Reshaping a nanobody against UPF0251 protein A2168_05600

The starting design is a nanobody that sits against a loop and the neighbouring strands of the bacterial UPF0251 protein A2168_05600, using mainly CDR2, CDR3 and part of its framework. All structures and binding changes described here are computational predictions, not experimental observations.

Target: MPRPRHCRRVARLPEANYYKPRGVPLSVLEEVMLTVDEFEAIRLTDLEGLYQADAAEKMNISRQTLGRILESAHKKIADALVHGKALLIKGGPIEINTEVSENAPPQRFGPGRRGEERGRGRCRRGPRGAGN

Starting nanobody: QVQLQESGGGLVQAGGSLRLSCTTSGLTFDEYILSWFRQAPGEEREFVGAINVSVELTDYADSVKGRFTISRDNAKNTFYLQMNSLKTEDTAVYYCAARRINYGYRERLRFYWGQGTQVTVSS

Backbone model:
């Protein structure tokens, strides 16, 4: 059975999470989901200008994983802009970096009630490995 | 299997109000765009309004803005079209529709349709 991915550290959730083109009726508006870890990777590297190794360290992931996240994020953003799609920022195997904000709520699922399914898409919290 | 069924159509005088219901099965509201369309005799089916529940966004045709409102009741698996200040030009068969939100996959949009309910606005 494959192991769940480790949580990817992000500084905070985005303030705005939905962007759409004007003039496209909602009934036919296509959507792209940019996950919160993809959003964070773009922020750290493309906006803040950190080298990928430094951004990966901040996100508690390997440089290899960051590279894959960025490739996916760039394709999604390009798809949304080129084809006039809505961009929703949501999800991903993330946790909020508590060292950056004492009041930020953690991004994790707690244990379910007895008999409930565990939180699907939940990432593992714990000591850092090679990054993931 | 996704199914949609309209109800609440009928005859109403101009200036009046009517609420249409769309009862659904086989779908989860926050995974779909829920829509209303209408078709008058001899005309093409036209967009009336839609809601994306997951981001709390509504969109309406210019001809109905300010007069029509979409709402939903998740517990009853039903969404509504409240039609106020009705005009004779609003006379049509009204259809509810749903399409799945498709994140990042290159699929054609697939709509599921109700059977339609007649709304007649008399002067």

Residues are numbered sequentially along each chain, not by an antibody scheme. Target L26 lies among binder I33, A50, N52, L57 and D59, while target S27 meets binder F37, F47 and F111. Binder D59 and R99 hydrogen-bond to this loop's backbone, and R99 also forms a salt bridge with target E31 on an adjoining strand. Every swap below is made in the binder's best version so far, the current lead, and judged against it.

Round 1 combines L109->I and F111->S in CDR3. L109 touches target V28 and E30, and F111 rests on target S27. The pair is predicted to weaken binding and is dropped. No reliable pose emerges; losing the aromatic ring may matter, but the swaps cannot be separated.

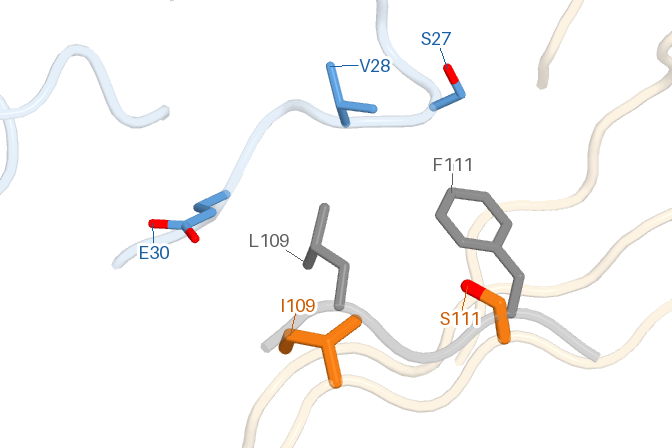
L109->I and F111->S laid onto the earlier pose, with old side chains gray, new ones orange, and target S27, V28 and E30 blue. These views use one predicted model apiece and draw its polar contacts as dashes; the text follows the consensus of the predictions, so the two can differ.

Round 2 tries V55->F in CDR2, where valine contacts target Y18. The swap is predicted to be tolerated, without a clear gain, so valine stays. The ring additionally reaches target N17, L88 and K90, and binder S54 hydrogen-bonds to that lysine. Contacts lost elsewhere, with target K20, L26 and V32, may cancel the benefit.

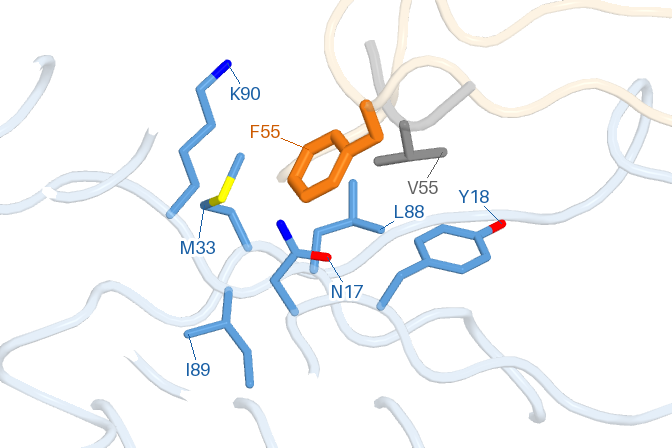
V55->F beside target N17, Y18, L88 and K90.

Round 3 makes A50->R, L57->F, G104->Y and F111->I. A50 touches target L26, L57 spans target Y18, K20 and L26, F111 meets target S27, and G104 has no steady partner. This variant is far inferior by the score and is discarded. Its placement is uncertain, though a long, charged arginine plausibly suits the hydrophobic target L26 poorly.

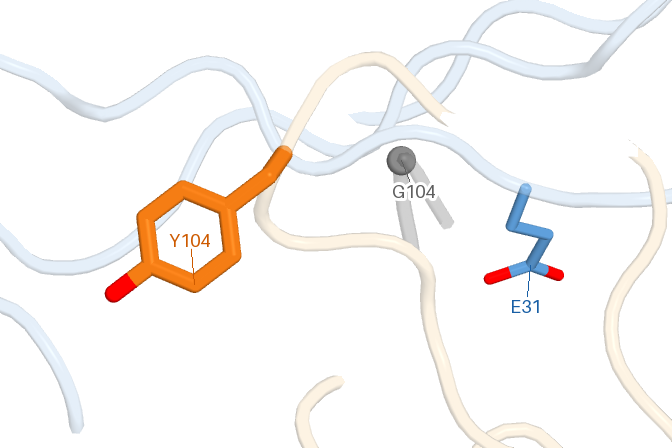
G104->Y with target E31.

Round 4 pairs N52->D with F111->R, replacing side chains that lie against target L26 and S27, respectively. Predicted binding weakens, and the current lead stands. Without a dependable pose, one can only suggest that charges are costly where neutral groups had been packed.

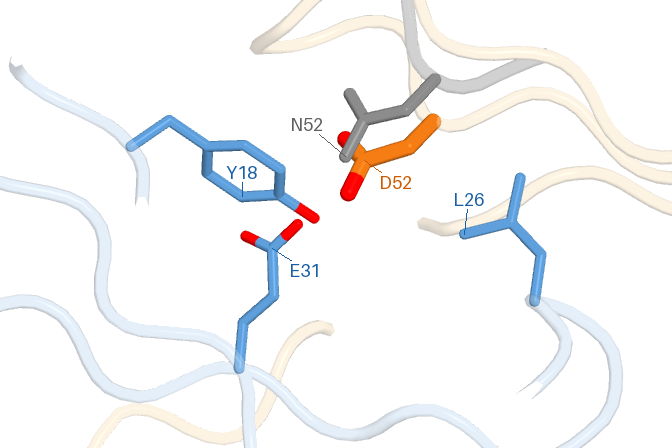
N52->D near target Y18, L26 and E31.

Round 5 introduces S35->T, L57->T, G104->Y and F111->P. S35 grazes target S27 and F111 leans on it, L57 covers target Y18, K20 and L26, and G104 makes no lasting contact. The set is predicted to be severely damaging and is not kept. The complex cannot be modelled confidently. Threonine offers less hydrophobic surface than leucine, and proline restricts the backbone, so either could contribute.

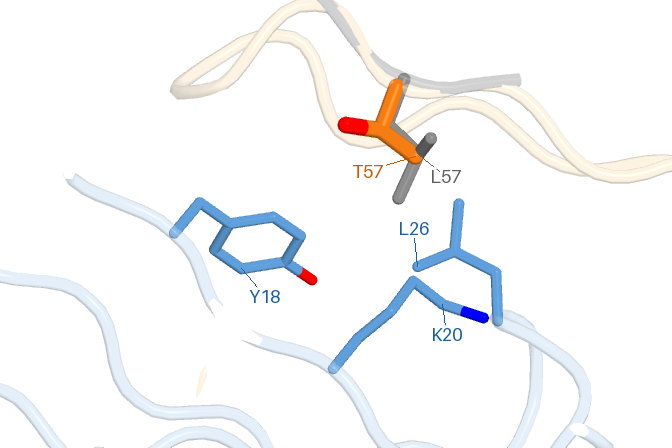
L57->T with target Y18, K20 and L26.

Round 6 tests I101->H and F111->S, whose original side chains contact target E31 and S27, respectively. The result is inferior by the score and is set aside. No trustworthy pose explains it. Every variant lacking the ring at binder position 111 has lost ground so far, although always alongside other swaps.

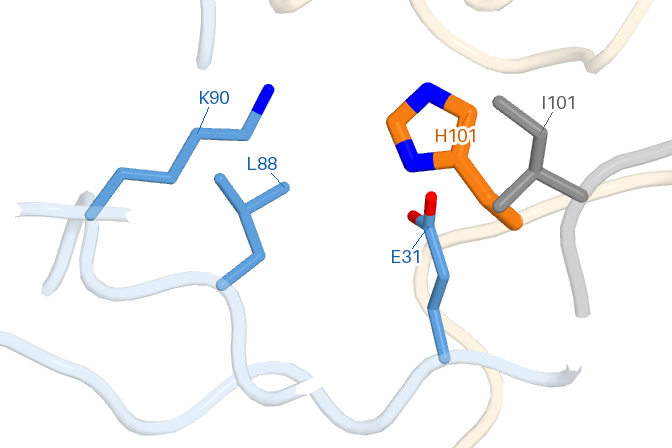
I101->H near target E31, L88 and K90.

Round 7 brings together L57->W, D59->Y, R99->K and I101->F. L57 sits on target Y18, K20 and L26, D59 and R99 bond to the target loop's backbone, and R99 and I101 engage target E31. Binding is predicted to weaken sharply, so none is retained. The new contacts are uncertain. Three bulky rings may crowd the site, and lysine cannot reproduce arginine's spread of hydrogen-bond donors.

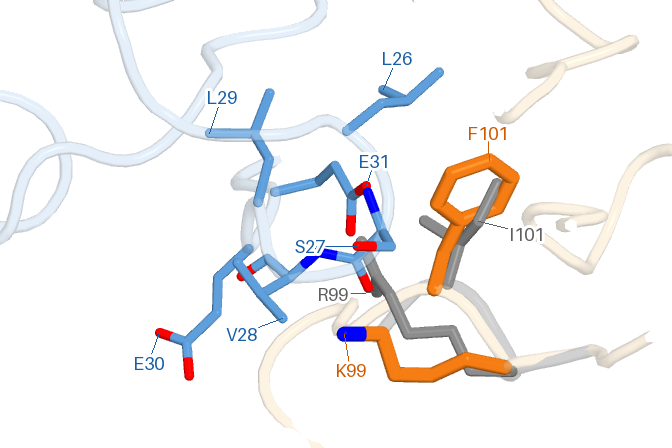
R99->K and I101->F laid onto the earlier pose, beside target L26 through E31.

Round 8 makes N52->H and Y105->Q. N52 touches target L26, while Y105 has no regular target contact. The pair is predicted to be advantageous and becomes the current lead. H52 contacts target Y18, L26 and E31 and hydrogen-bonds to the glutamate, whereas Q105 remains unengaged. A ring that both packs and donates a hydrogen bond is the likelier explanation, though this round does not isolate it.

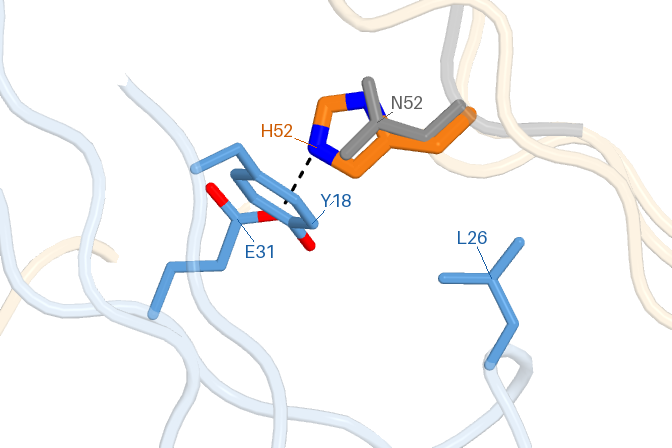
N52->H among target Y18, L26 and E31.

Round 9 combines H52->Y and R99->V. H52 has the contacts just described; R99 touches target S27 and V28 and bonds to the backbone of target L26, S27 and L29. By the score the variant is far inferior, and it is dropped. No pose is convincing, but valine's side chain cannot make arginine's hydrogen bonds, and tyrosine may overfill histidine's space.

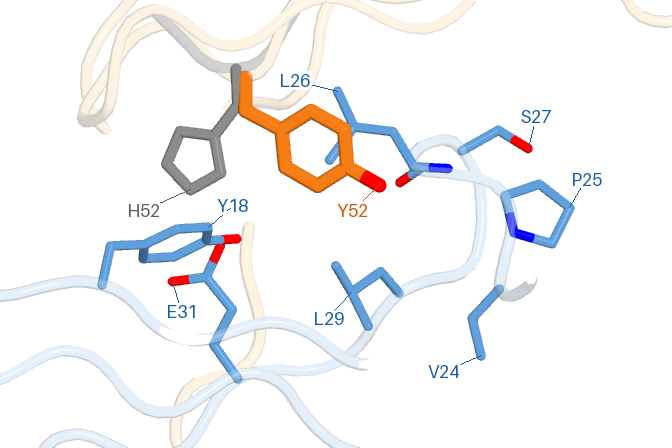
H52->Y laid onto the earlier pose, near target Y18, L26 and E31.

Round 10 tries V53->I, at a CDR2 position with no stable target contact. Predicted binding is essentially unchanged, and valine is kept. Isoleucine finds no partner either, which probably explains the indifference.

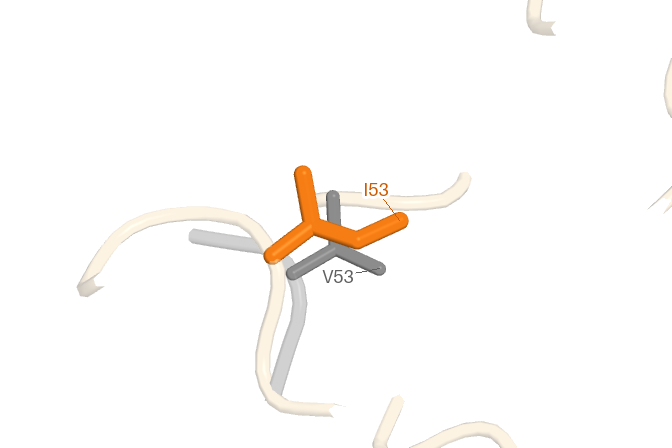
V53->I, with no target residue close enough to draw.

Round 11 changes CDR3 with I101->V, N102->G, L109->F and F111->Y. In the current lead, I101 contacts target E31 and N102 brushes it, L109 meets target V28, and F111 only skims target S27. Together the swaps are predicted to strengthen binding, and all are carried forward.

The pose shifts. V101 still touches target E31, and the G102 backbone hydrogen-bonds to it. F109 covers target V28 and E30, Y111 bonds to the backbone of target S27, and binder S54 bonds to target K90. Meanwhile binder I33 and H52 leave target L26, and R99 loses its bond to target S27. The new interactions seem to outweigh these losses, but no single swap can claim the gain.

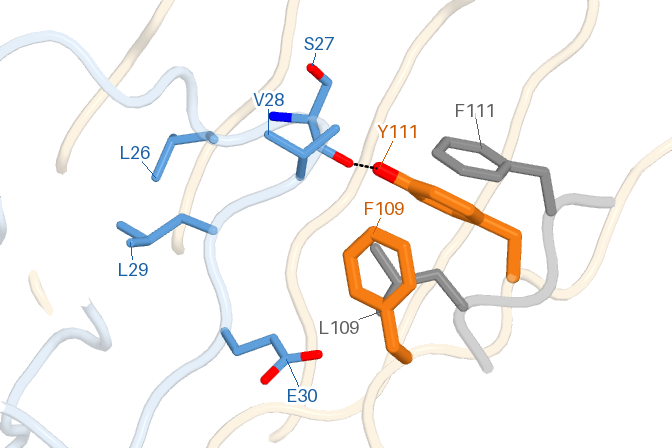
L109->F and F111->Y along target L26 through E30.

Round 12 pairs H52->I with E56->Y. H52 now lies against target Y18 and E31 and hydrogen-bonds to the latter, while E56 has no consistent partner. The prediction is a large loss of binding, so the current lead remains. The pose is unresolved, but isoleucine's inability to bond with the glutamate is a plausible cause.

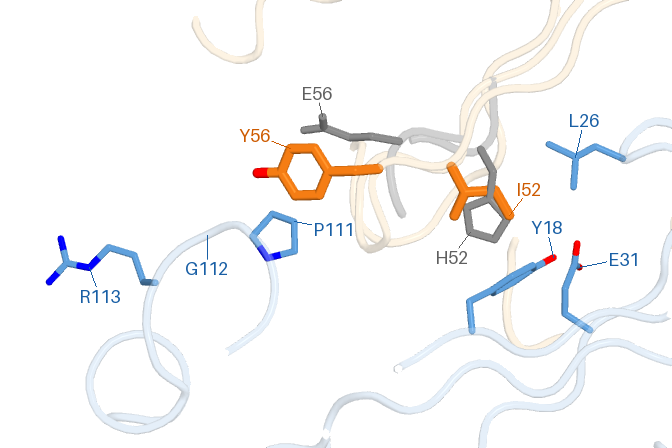
H52->I and E56->Y with target Y18, L26, E31 and P111 through R113.

Round 13 makes H52->L alone, replacing the same partner of target Y18 and E31. The swap is predicted to be highly damaging and is rejected. Although no reliable pose results, the loss belongs to this one position. Hydrophobic bulk apparently cannot stand in for histidine's flat, polar ring.

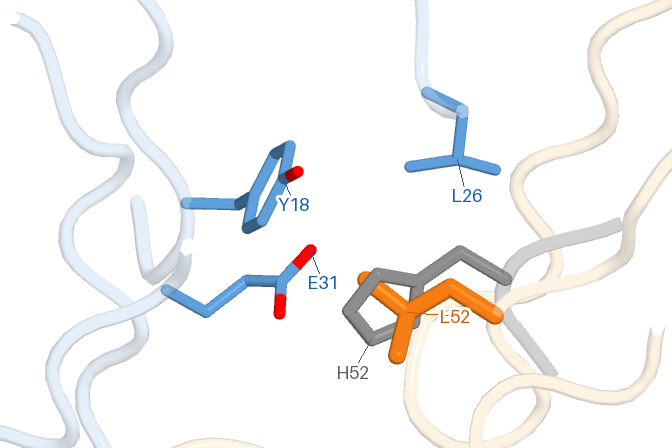
H52->L near target Y18, L26 and E31.

Round 14 tests Y111->L, where tyrosine hydrogen-bonds to the backbone of target S27. Leucine is inferior by the score, so tyrosine stays. L111 makes no steady contact, and binder S54 loses its bond to target K90, although H52 regains target L26. Together with earlier rounds, this suggests a preference for an aromatic side chain here.

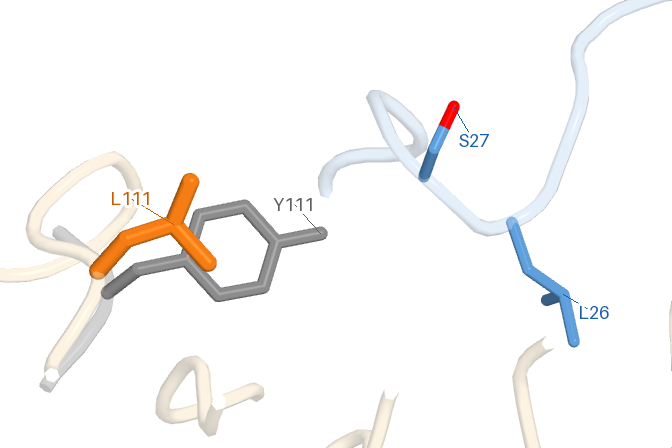
Y111->L beside target L26 and S27.

Round 15 tries A50->L in CDR2, where alanine touches target L26. The swap is predicted to strengthen binding and joins the current lead. L50 reaches both target L26 and S27, and binder H52 and V101 gain contact with target L88. Hydrogen bonds from binder S54, R99 and Y111 to target K90, L29 and S27, respectively, disappear. Fuller packing probably compensates, which also hints that Y111's value goes beyond its hydrogen bond.

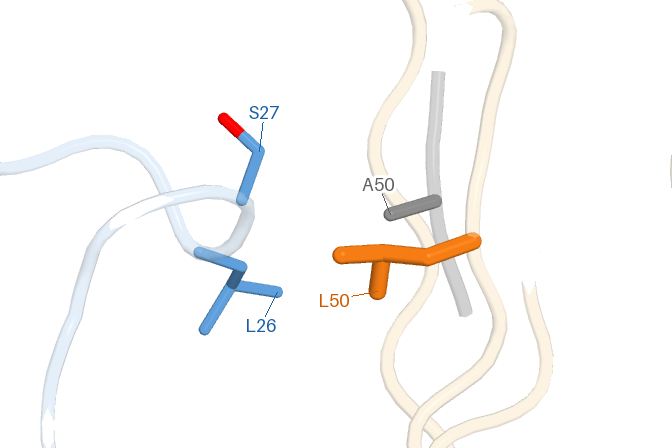
A50->L beside target L26 and S27.

This design is the best overall, carrying A50->L, N52->H, I101->V, N102->G, Y105->Q, L109->F and F111->Y. It is far superior to the start by the score, and its interface is predicted with moderate confidence.

Final nanobody: QVQLQESGGGLVQAGGSLRLSCTTSGLTFDEYILSWFRQAPGEEREFVGLIHVSVELTDYADSVKGRFTISRDNAKNTFYLQMNSLKTEDTAVYYCAARRVGYGQRERFRYYWGQGTQVTVSS

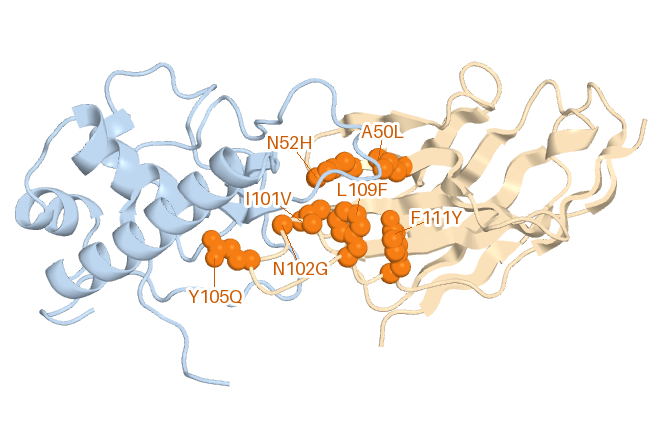
The final complex, with the target pale blue, the binder pale orange and side chains that differ from the start as orange spheres.

The predictions favor a binder that surrounds target L26 and Y18 with aliphatic side chains, here L50, V55 and L57, while binder D59 and R99 hydrogen-bond to the backbone of target L26. Target E31 is best served by hydrogen-bond donors: histidine at binder position 52 and the backbone of G102. Aromatic residues are favored at binder 111 and, less certainly, at 109, where phenylalanine covers target V28 through E30. Binder D30 and R108 add modelled salt bridges to target K90 and E30, respectively, though neither is tested by a swap.

The clearest things to avoid are aliphatic replacements for binder H52 and loss of the ring at 111. Arginine at binder position 50 and changes to L57, D59 or R99 also look unfavorable, but appear only in combinations. Extra bulk brings no predicted gain at binder 53 or 55, whereas the predictions reward leucine at 50, directly against the target loop.